Engineer: What surface of the target does the binder cover? The target is a helix-turn-helix domain protein from Frankiaceae.

Target sequence: MAVSTAWLRAESRRLRALGWSYRRIALEWQRRYRLNARVAFRLAHGWTQEEAARRWNARWPGDDALKTGKSFSYWEVWPARGGRAPSTRTLHRLAELYLCRPGDLLDGDDFGRLDTGRDEAVRGHASARGHEAAPARSGRLIHAPREHRAGPATSGGDCDPCVGHPARRSSRHPV

Starting minibinder, 79 residues: MSRDDRLPYSILITYDLRTGEARYAILPDDPDEAAAASPAAARLLETRVYPDGLVEMTVRSVENLRQAIRLVRRLRRLR

Here is the predicted structure of the unmutated complex.
Amino acid sequence: MAVSTAWLRAESRRLRALGWSYRRIALEWQRRYRLNARVAFRLAHGWTQEEAARRWNARWPGDDALKTGKSFSYWEVWPARGGRAPSTRTLHRLAELYLCRPGDLLDGDDFGRLDTGRDEAVRGHASARGHEAAPARSGRLIHAPREHRAGPATSGGDCDPCVGHPARRSSRHPV
Amino acid sequence: MSRDDRLPYSILITYDLRTGEARYAILPDDPDEAAAASPAAARLLETRVYPDGLVEMTVRSVENLRQAIRLVRRLRRLR
Repeated sequence: MAVSTAWLRAESRRLRALGWSYRRIALEWQRRYRLNARVAFRLAHGWTQEEAARRWNARWPGDDALKTGKSFSYWEVWPARGGRAPSTRTLHRLAELYLCRPGDLLDGDDFGRLDTGRDEAVRGHASARGHEAAPARSGRLIHAPREHRAGPATSGGDCDPCVGHPARRSSRHPV
Repeated sequence: MSRDDRLPYSILITYDLRTGEARYAILPDDPDEAAAASPAAARLLETRVYPDGLVEMTVRSVENLRQAIRLVRRLRRLR
């Protein structure tokens, strides 16, 4: 079943009122809709990307640069193309905002990929498809699932209806 | 991508006391915080313990991705 992010935020608020933890809600959204953890936790709090950014800026007002909904979009698109990996500091702050652990915000594929070999290393083989020149080797490619398709193409991080269900009927949520 | 070669990295390690599972992630570090400590002293290790039996450790200020990968491989051997 396809649903909108607006519906998921509203449903998350309803589940919270029924006593569900943020983590339980986020895990359910990850399981049910295949959302990555950073999206699922934000939705479990009932926040748009813009709302999450406002809470970040309120929590850490001394930062040099304000975060925007686009900042959150970049972190949520990662590791897909056009995303941006959160720094360790960013990940810890997200965990603080979402009341979870930093590891909760990383999907399992982000862990361990380094040891499964160099499947992601093929990007360094530009010169010889199937040839494994030592270069590029390994090291860099682990970070680069190449999620770095910055910017413009990622404007749809939160904005578009998630998974495609038109949220035409707000009366549809269980309230 | 010369910037990626110069950006410091952090290694996030989670250890689940209930299962004994250790997991590792390599993430970009925050360059502003990475410069604060004594750079010659080695990488900072920060530890956080969560009530549900998860121990989280972070190795900061790893100079580049190649070194981060080498460090993760070495850490896995020690277990």

Analyst: It covers a mixed patch on the target: hydrophobic Trp78, Leu106, Phe111 and Leu114, polar Thr88 and His92, and charged Arg89 and Arg101. All structures and binding changes here are computed, not measured. Each mutant carries swaps in the binder and is compared with the baseline, the best design so far.

Engineer: Is A25L with P28E an improvement over the starting design?

Analyst: No, it's a predicted step backward, with no reliable bound arrangement. In the baseline, strand 2's Ala25 meets target Phe111, while loop residue Pro28 rests against target Ala85 and Ser87 and shares a backbone hydrogen bond with Thr88. Leucine may crowd the first site, or glutamate loosen the loop.

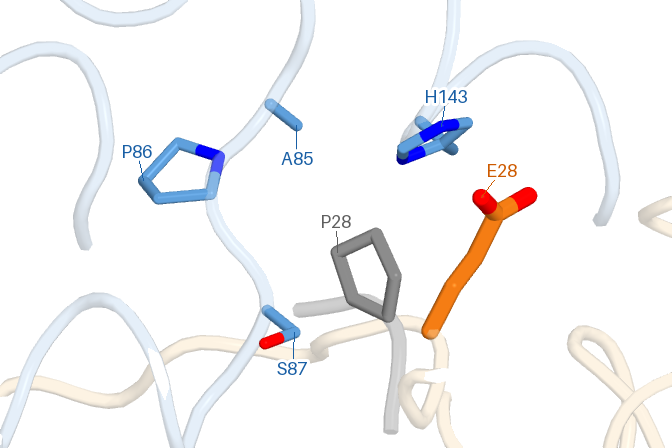
P28E on the earlier design's pose near target Ala85, Pro86 and Ser87, with the old side chain gray, the new one orange and target residues blue. In every panel, a dashed line is a polar contact in that particular model; the text follows the consensus of the predictions, so the two can differ.

Engineer: Is binding lower or higher after R23E and L27D?

Analyst: Lower, by prediction, and the complex is uncertain. On strand 2, Arg23 lies against target Phe111 and Leu27 against target Trp78. Short acidic side chains probably make poor partners for those rings.

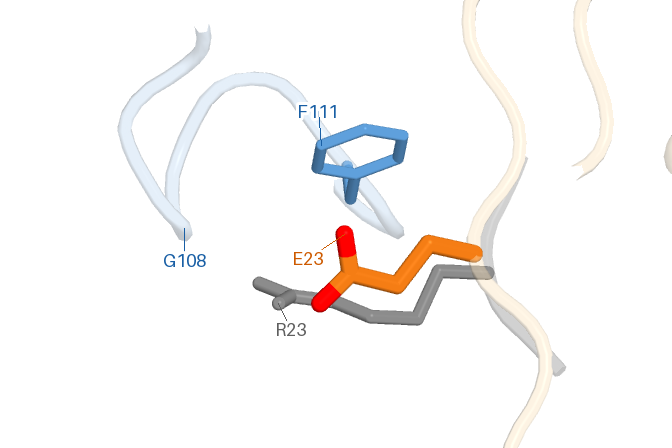
R23E on the earlier design's pose, with target Gly108 and Phe111.

Engineer: Evaluate R23Y with A25L.

Analyst: It probably underperforms the baseline, and no dependable placement emerges. Both original residues touch target Phe111, so two bulky replacements may overfill that space.

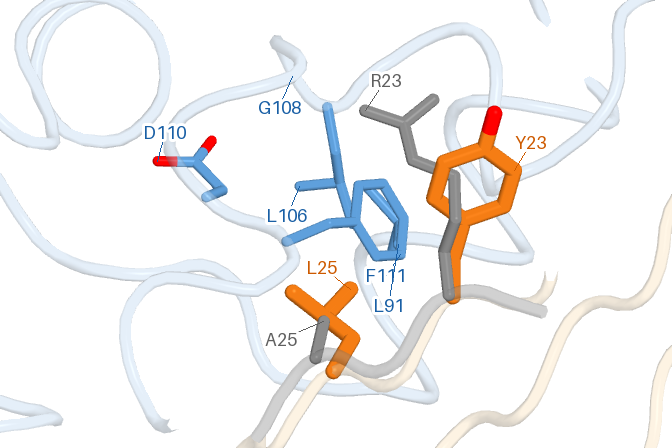
R23Y and A25L on the earlier design's pose, with target Leu91, Leu106 and Phe111.

Engineer: What's the expected outcome of E56Y with L65V?

Analyst: Binding is likely impaired, with the docking unresolved. Strand 4's Glu56 hydrogen-bonds to target His92 and touches Pro102, and tyrosine may not fit that polar role. Helix 3's Leu65 has no regular target contact, though it could matter for folding.

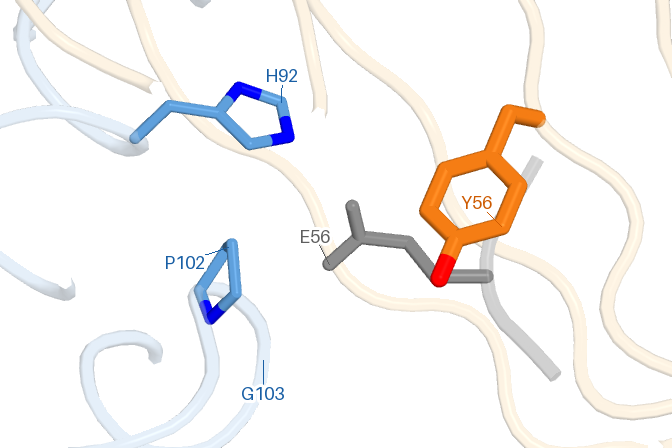
E56Y on the earlier design's pose, with target His92, Pro102 and Gly103.

Engineer: Do E56P and R66L give the target a stronger partner?

Analyst: No, a weaker one is predicted, again without a trustworthy complex. Proline cannot reproduce Glu56's bond to target His92 and tends to disrupt strands. Helix 3's Arg66 has no consistent target contact to lose.

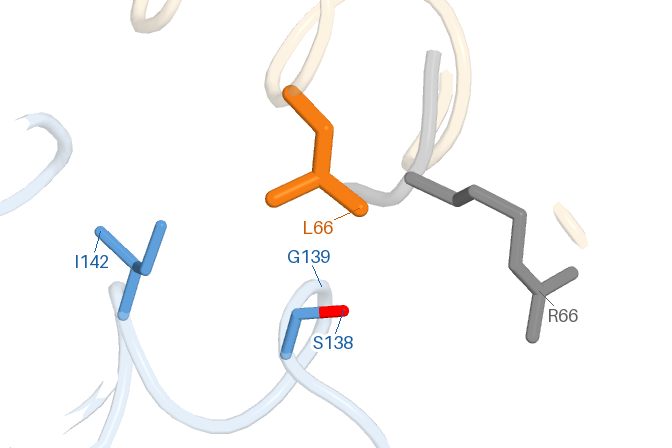
R66L on the earlier design's pose, with target Ser138, Gly139 and Ile142.

Engineer: Is the R3D, T14V mutant predicted to be the better binder?

Analyst: Yes, predicted better, so it becomes the baseline. The binder repositions, and strand 1's Val14 meets target Phe111, which Thr14 did not steadily reach. Replacing a hydroxyl with a methyl plausibly suits that ring. Loop position 3 stays off the interface, but its contribution can't be excluded.

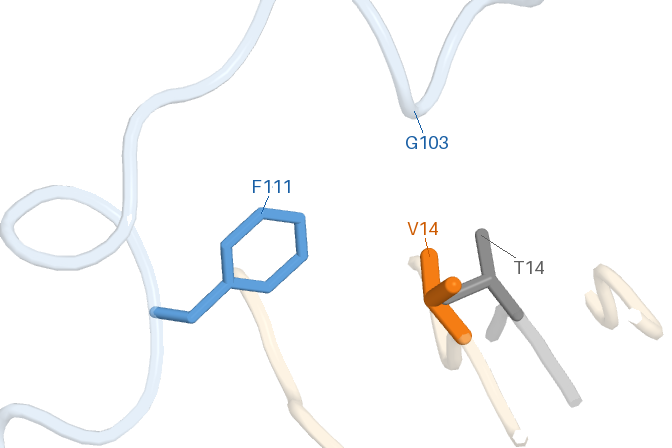
T14V with target Gly103 and Phe111.

Engineer: Does R23Y with D30S improve on that baseline?

Analyst: No, the prediction is a step back. Tyr23 loses Arg23's contact with target Phe111. Loop residue Ser30 only grazes target Ser87 and Arg89, giving up Asp30's salt bridge to Arg89. As the binder moves, its Asp32 takes over that bridge, but Val14 leaves target Phe111 and Glu56 loses a bond to target Gly103.

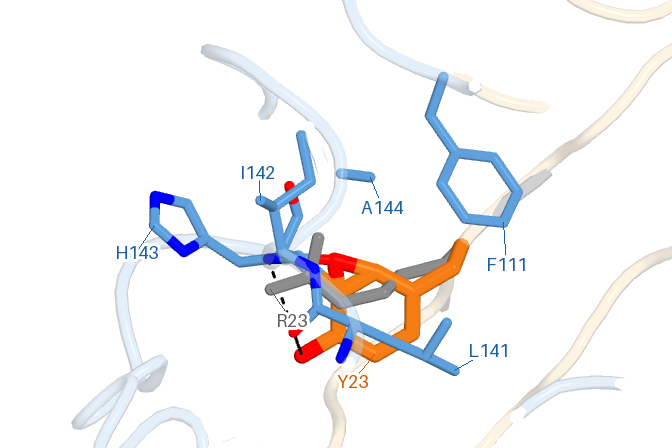
R23Y with target Phe111, Leu141 and Ile142, the old binder laid onto the new pose.

Engineer: Which way does binding go with Y50L and R76K?

Analyst: Much lower, in the prediction. Strand 3's position 50 still touches target Arg101, though leucine lacks a ring to lay against it. Helix 3's position 76 trades contact with target Leu114 for a salt bridge to Asp110. Glu56 exchanges its bond to target Gly103 for one to His92, and Tyr24 loses its backbone bond to target Gly112. The new links apparently don't compensate.

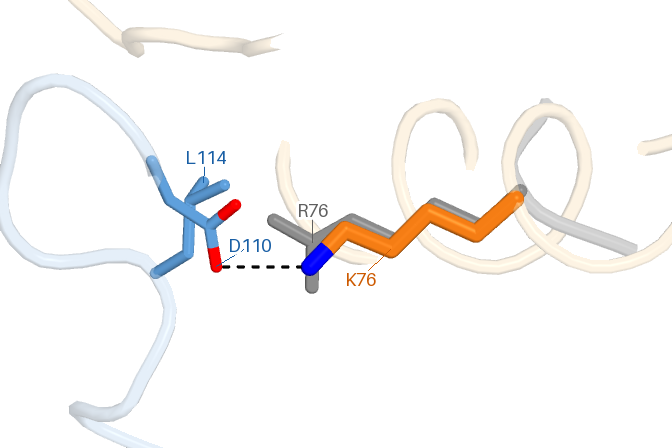
R76K with target Asp110 and Leu114, the old binder laid onto the new pose.

Engineer: How do A41S and L54I affect the binder?

Analyst: The mutant probably outperforms the baseline, and both swaps carry forward. Helix 2's position 41 stays off the interface, and strand 4's Ile54 touches target Arg101 more lightly than leucine as the binder resettles. Isoleucine generally favors strands, but the contacts don't explain the gain.

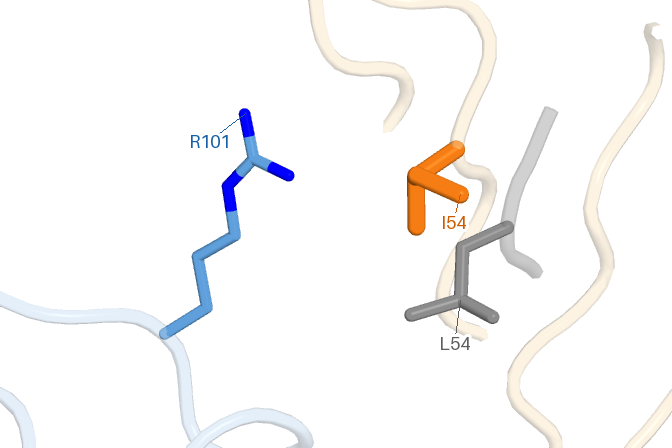
L54I with target Arg101.

Engineer: What should I expect from D4E with P28M?

Analyst: Binding is likely severely impaired, with no credible docking. Loop residue Asp4 has no regular target contact, whereas Pro28 fits along target Ala85, Pro86 and Ser87 and bonds to Thr88's backbone. Both mutants replacing this proline fare worse, suggesting its rigid ring matters, though neither isolates it.

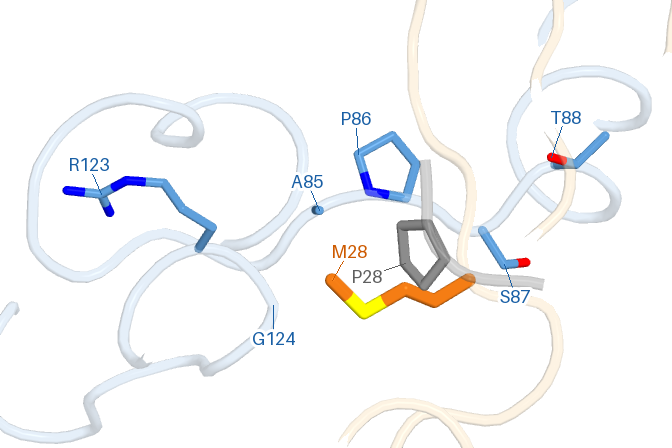
P28M on the earlier design's pose, with target Ala85, Pro86, Ser87 and Thr88.

Engineer: Would L12Q with E46R make a stronger partner?

Analyst: No, a far weaker one by prediction, and its placement is unresolved. Strand 1's Leu12 sits against target Pro102, where a polar amide may be unwelcome. Strand 3's Glu46 lies outside the interface, but reversing its charge could also contribute.

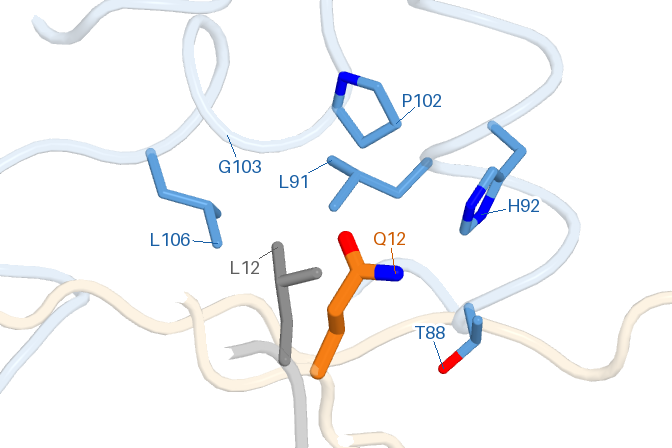
L12Q on the earlier design's pose, with target Leu91, Pro102 and Leu106.

Engineer: Is A25T with I54L the better binder?

Analyst: No, predicted worse. The binder shifts, and Thr25 meets target Trp78 and Leu106 instead of Phe111. Leu54 restores fuller contact with target Arg101, yet reverses a retained swap. Every mutant enlarging position 25 fares worse, hinting that small suits it.

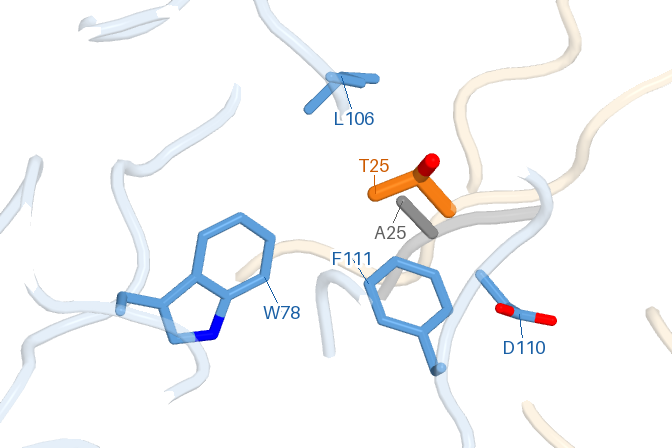
A25T with target Trp78, Leu106 and Phe111.

Engineer: Are V62A and V72I, both in helix 3, an improvement?

Analyst: Yes, a predicted improvement, and the new baseline. Position 62 stays off the interface, and Ile72 touches target Leu114 less than valine did. The gain may come from repositioning: Glu21 forms a salt bridge with target Arg113, and Ala22 gains contact and a backbone bond with target Leu114. Ile26's contact with that leucine and Pro28's backbone bond to target Thr88 are lost.

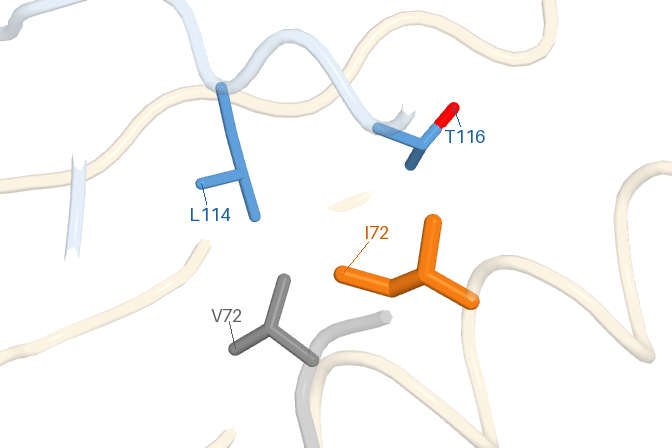
V72I with target Leu114 and Thr116, the old binder laid onto the new pose.

Engineer: Do R48E and I72V raise or lower binding?

Analyst: They are predicted to lower it. Val72 loses isoleucine's light touch on target Leu114, and the binder docks differently. Strand 3's position 48 has no steady partner either way. Isoleucine may help set the orientation, but the charge reversal clouds that inference.

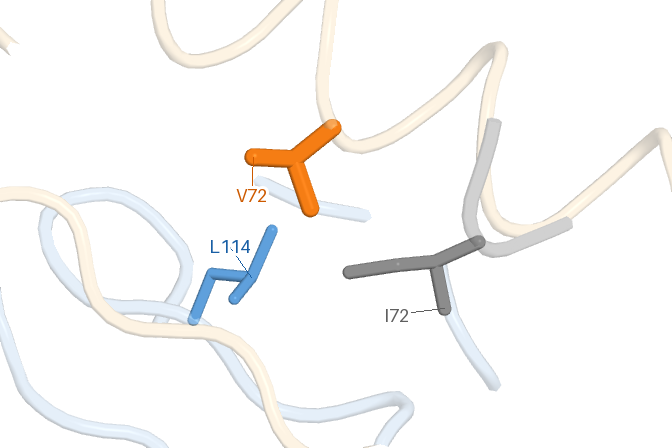
I72V with target Leu114, the old binder laid onto the new pose.

Engineer: Assess P31E with R48Q.

Analyst: It probably matches the baseline, which stays. Neither position 31, in helix 1, nor position 48 consistently touches the target before or after, which may explain the tolerance despite some movement.

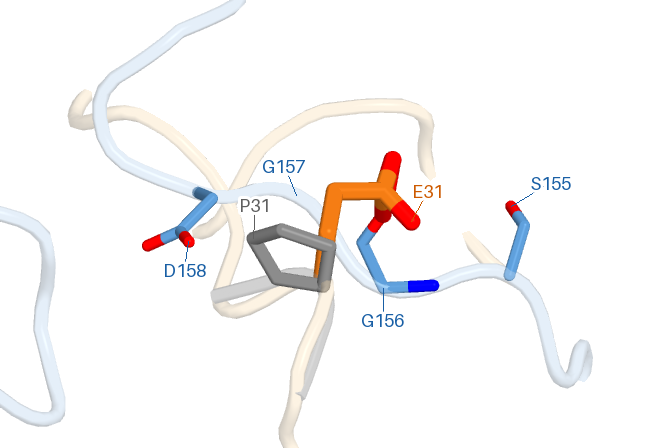
P31E with target Ser155 through Asp158, the old binder laid onto the new pose.

Engineer: What's the outlook for L12Y with R73T?

Analyst: Likely comparable binding, so neither is kept. Tyr12 reaches beyond target Pro102 to Leu91, His92 and Leu106. However, Ser10 and Thr58 leave target Thr88, Leu27 leaves target Leu91, and helix 3's position 73 stops brushing target Thr116 and Asp119. Gains and losses seem to cancel.

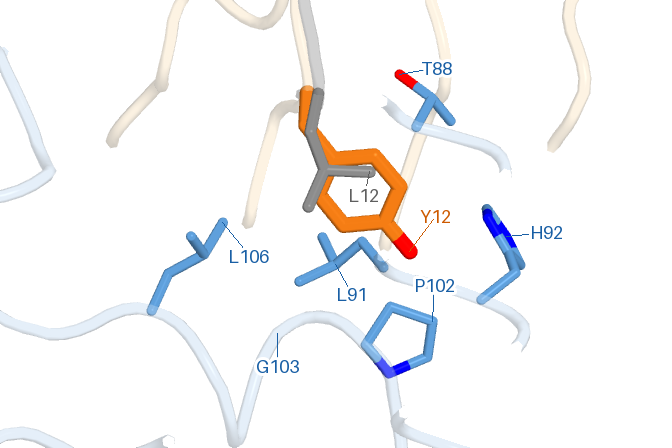
L12Y with target Leu91, His92, Pro102 and Leu106.

Engineer: Does the target get a stronger partner from Y50D and I69H?

Analyst: No, a weaker one is expected. Asp50 adds a salt bridge to target Arg101 but removes the ring. In helix 3, Ile69 lies against target Asp119 and Arg123, whereas His69 only skims target Leu114 after the binder moves. Either loss might outweigh the bridge.

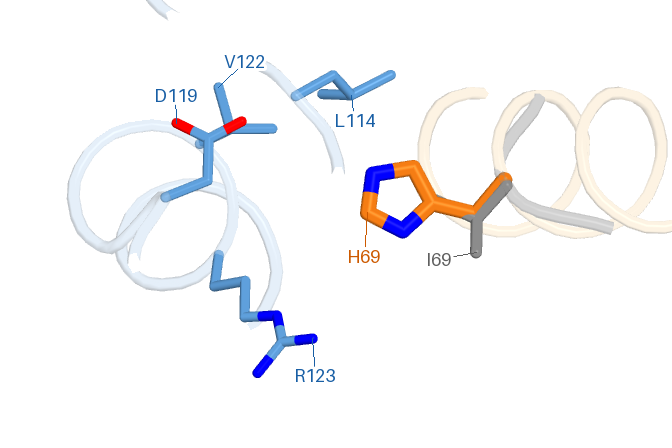
I69H with target Leu114, Asp119 and Arg123.

Engineer: Is L27W with D52Y predicted to bind better?

Analyst: No, predicted far worse, with no reliable complex. Leu27 nestles among target Trp78, Thr88 and Leu91, where tryptophan may be too large. Tyrosine also can't supply loop residue Asp52's salt bridge to target Arg101.

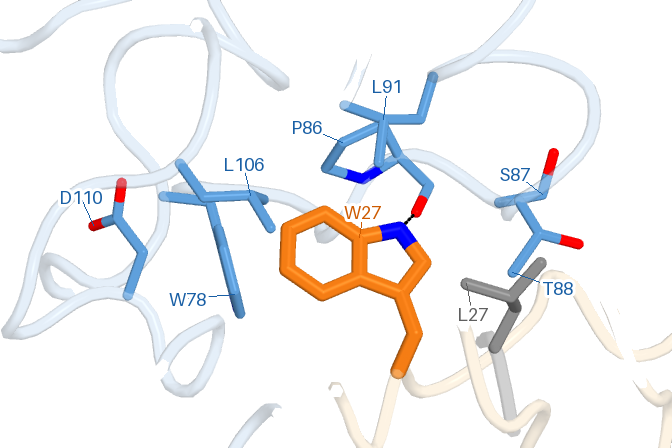
L27W with target Trp78, Thr88 and Leu91.

Engineer: Which design is best overall?

Analyst: The one carrying R3D, T14V, A41S, L54I, V62A and V72I. It is predicted to bind far better than the start, with a confidently modelled interface.

Final sequence: MSDDDRLPYSILIVYDLRTGEARYAILPDDPDEAAAASPASARLLETRVYPDGIVEMTVRSAENLRQAIRLIRRLRRLR

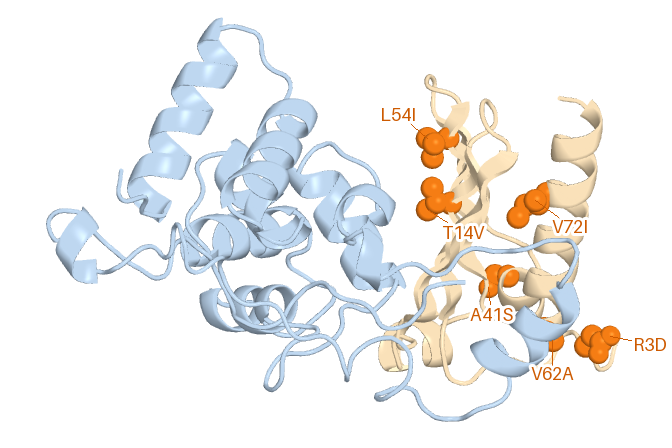
The final complex, with the target pale blue, the binder pale orange and side chains that differ from the start as orange spheres.

Engineer: What does this target want from a binder?

Analyst: The predictions favor close-fitting strands, though paired swaps leave individual credit uncertain. Around target Phe111, they favor hydrophobic Val14, small Ala25 and long Arg23. Binder Ala22 and Tyr24 supply backbone bonds to target Leu114 and Gly112. Medium-sized Leu27 suits target Trp78 and Leu91, rigid Pro28 suits the neighboring target loop, and position 12 prefers leucine or tyrosine beside target Pro102.

Around that core, they favor acidic Glu21, Asp30 and Asp52 facing target Arg113, Arg89 and Arg101 respectively. Aromatic Tyr50 also meets target Arg101, Glu56 and Thr58 hydrogen-bond to target Gly103 and His92, and isoleucine is preferred at 54, 69 and 72.

They disfavor added bulk at 25 or 27, acids at 23 or 27, glutamine at 12, replacing Pro28 or Glu56, and gaining a salt bridge at the expense of existing packing and backbone bonds.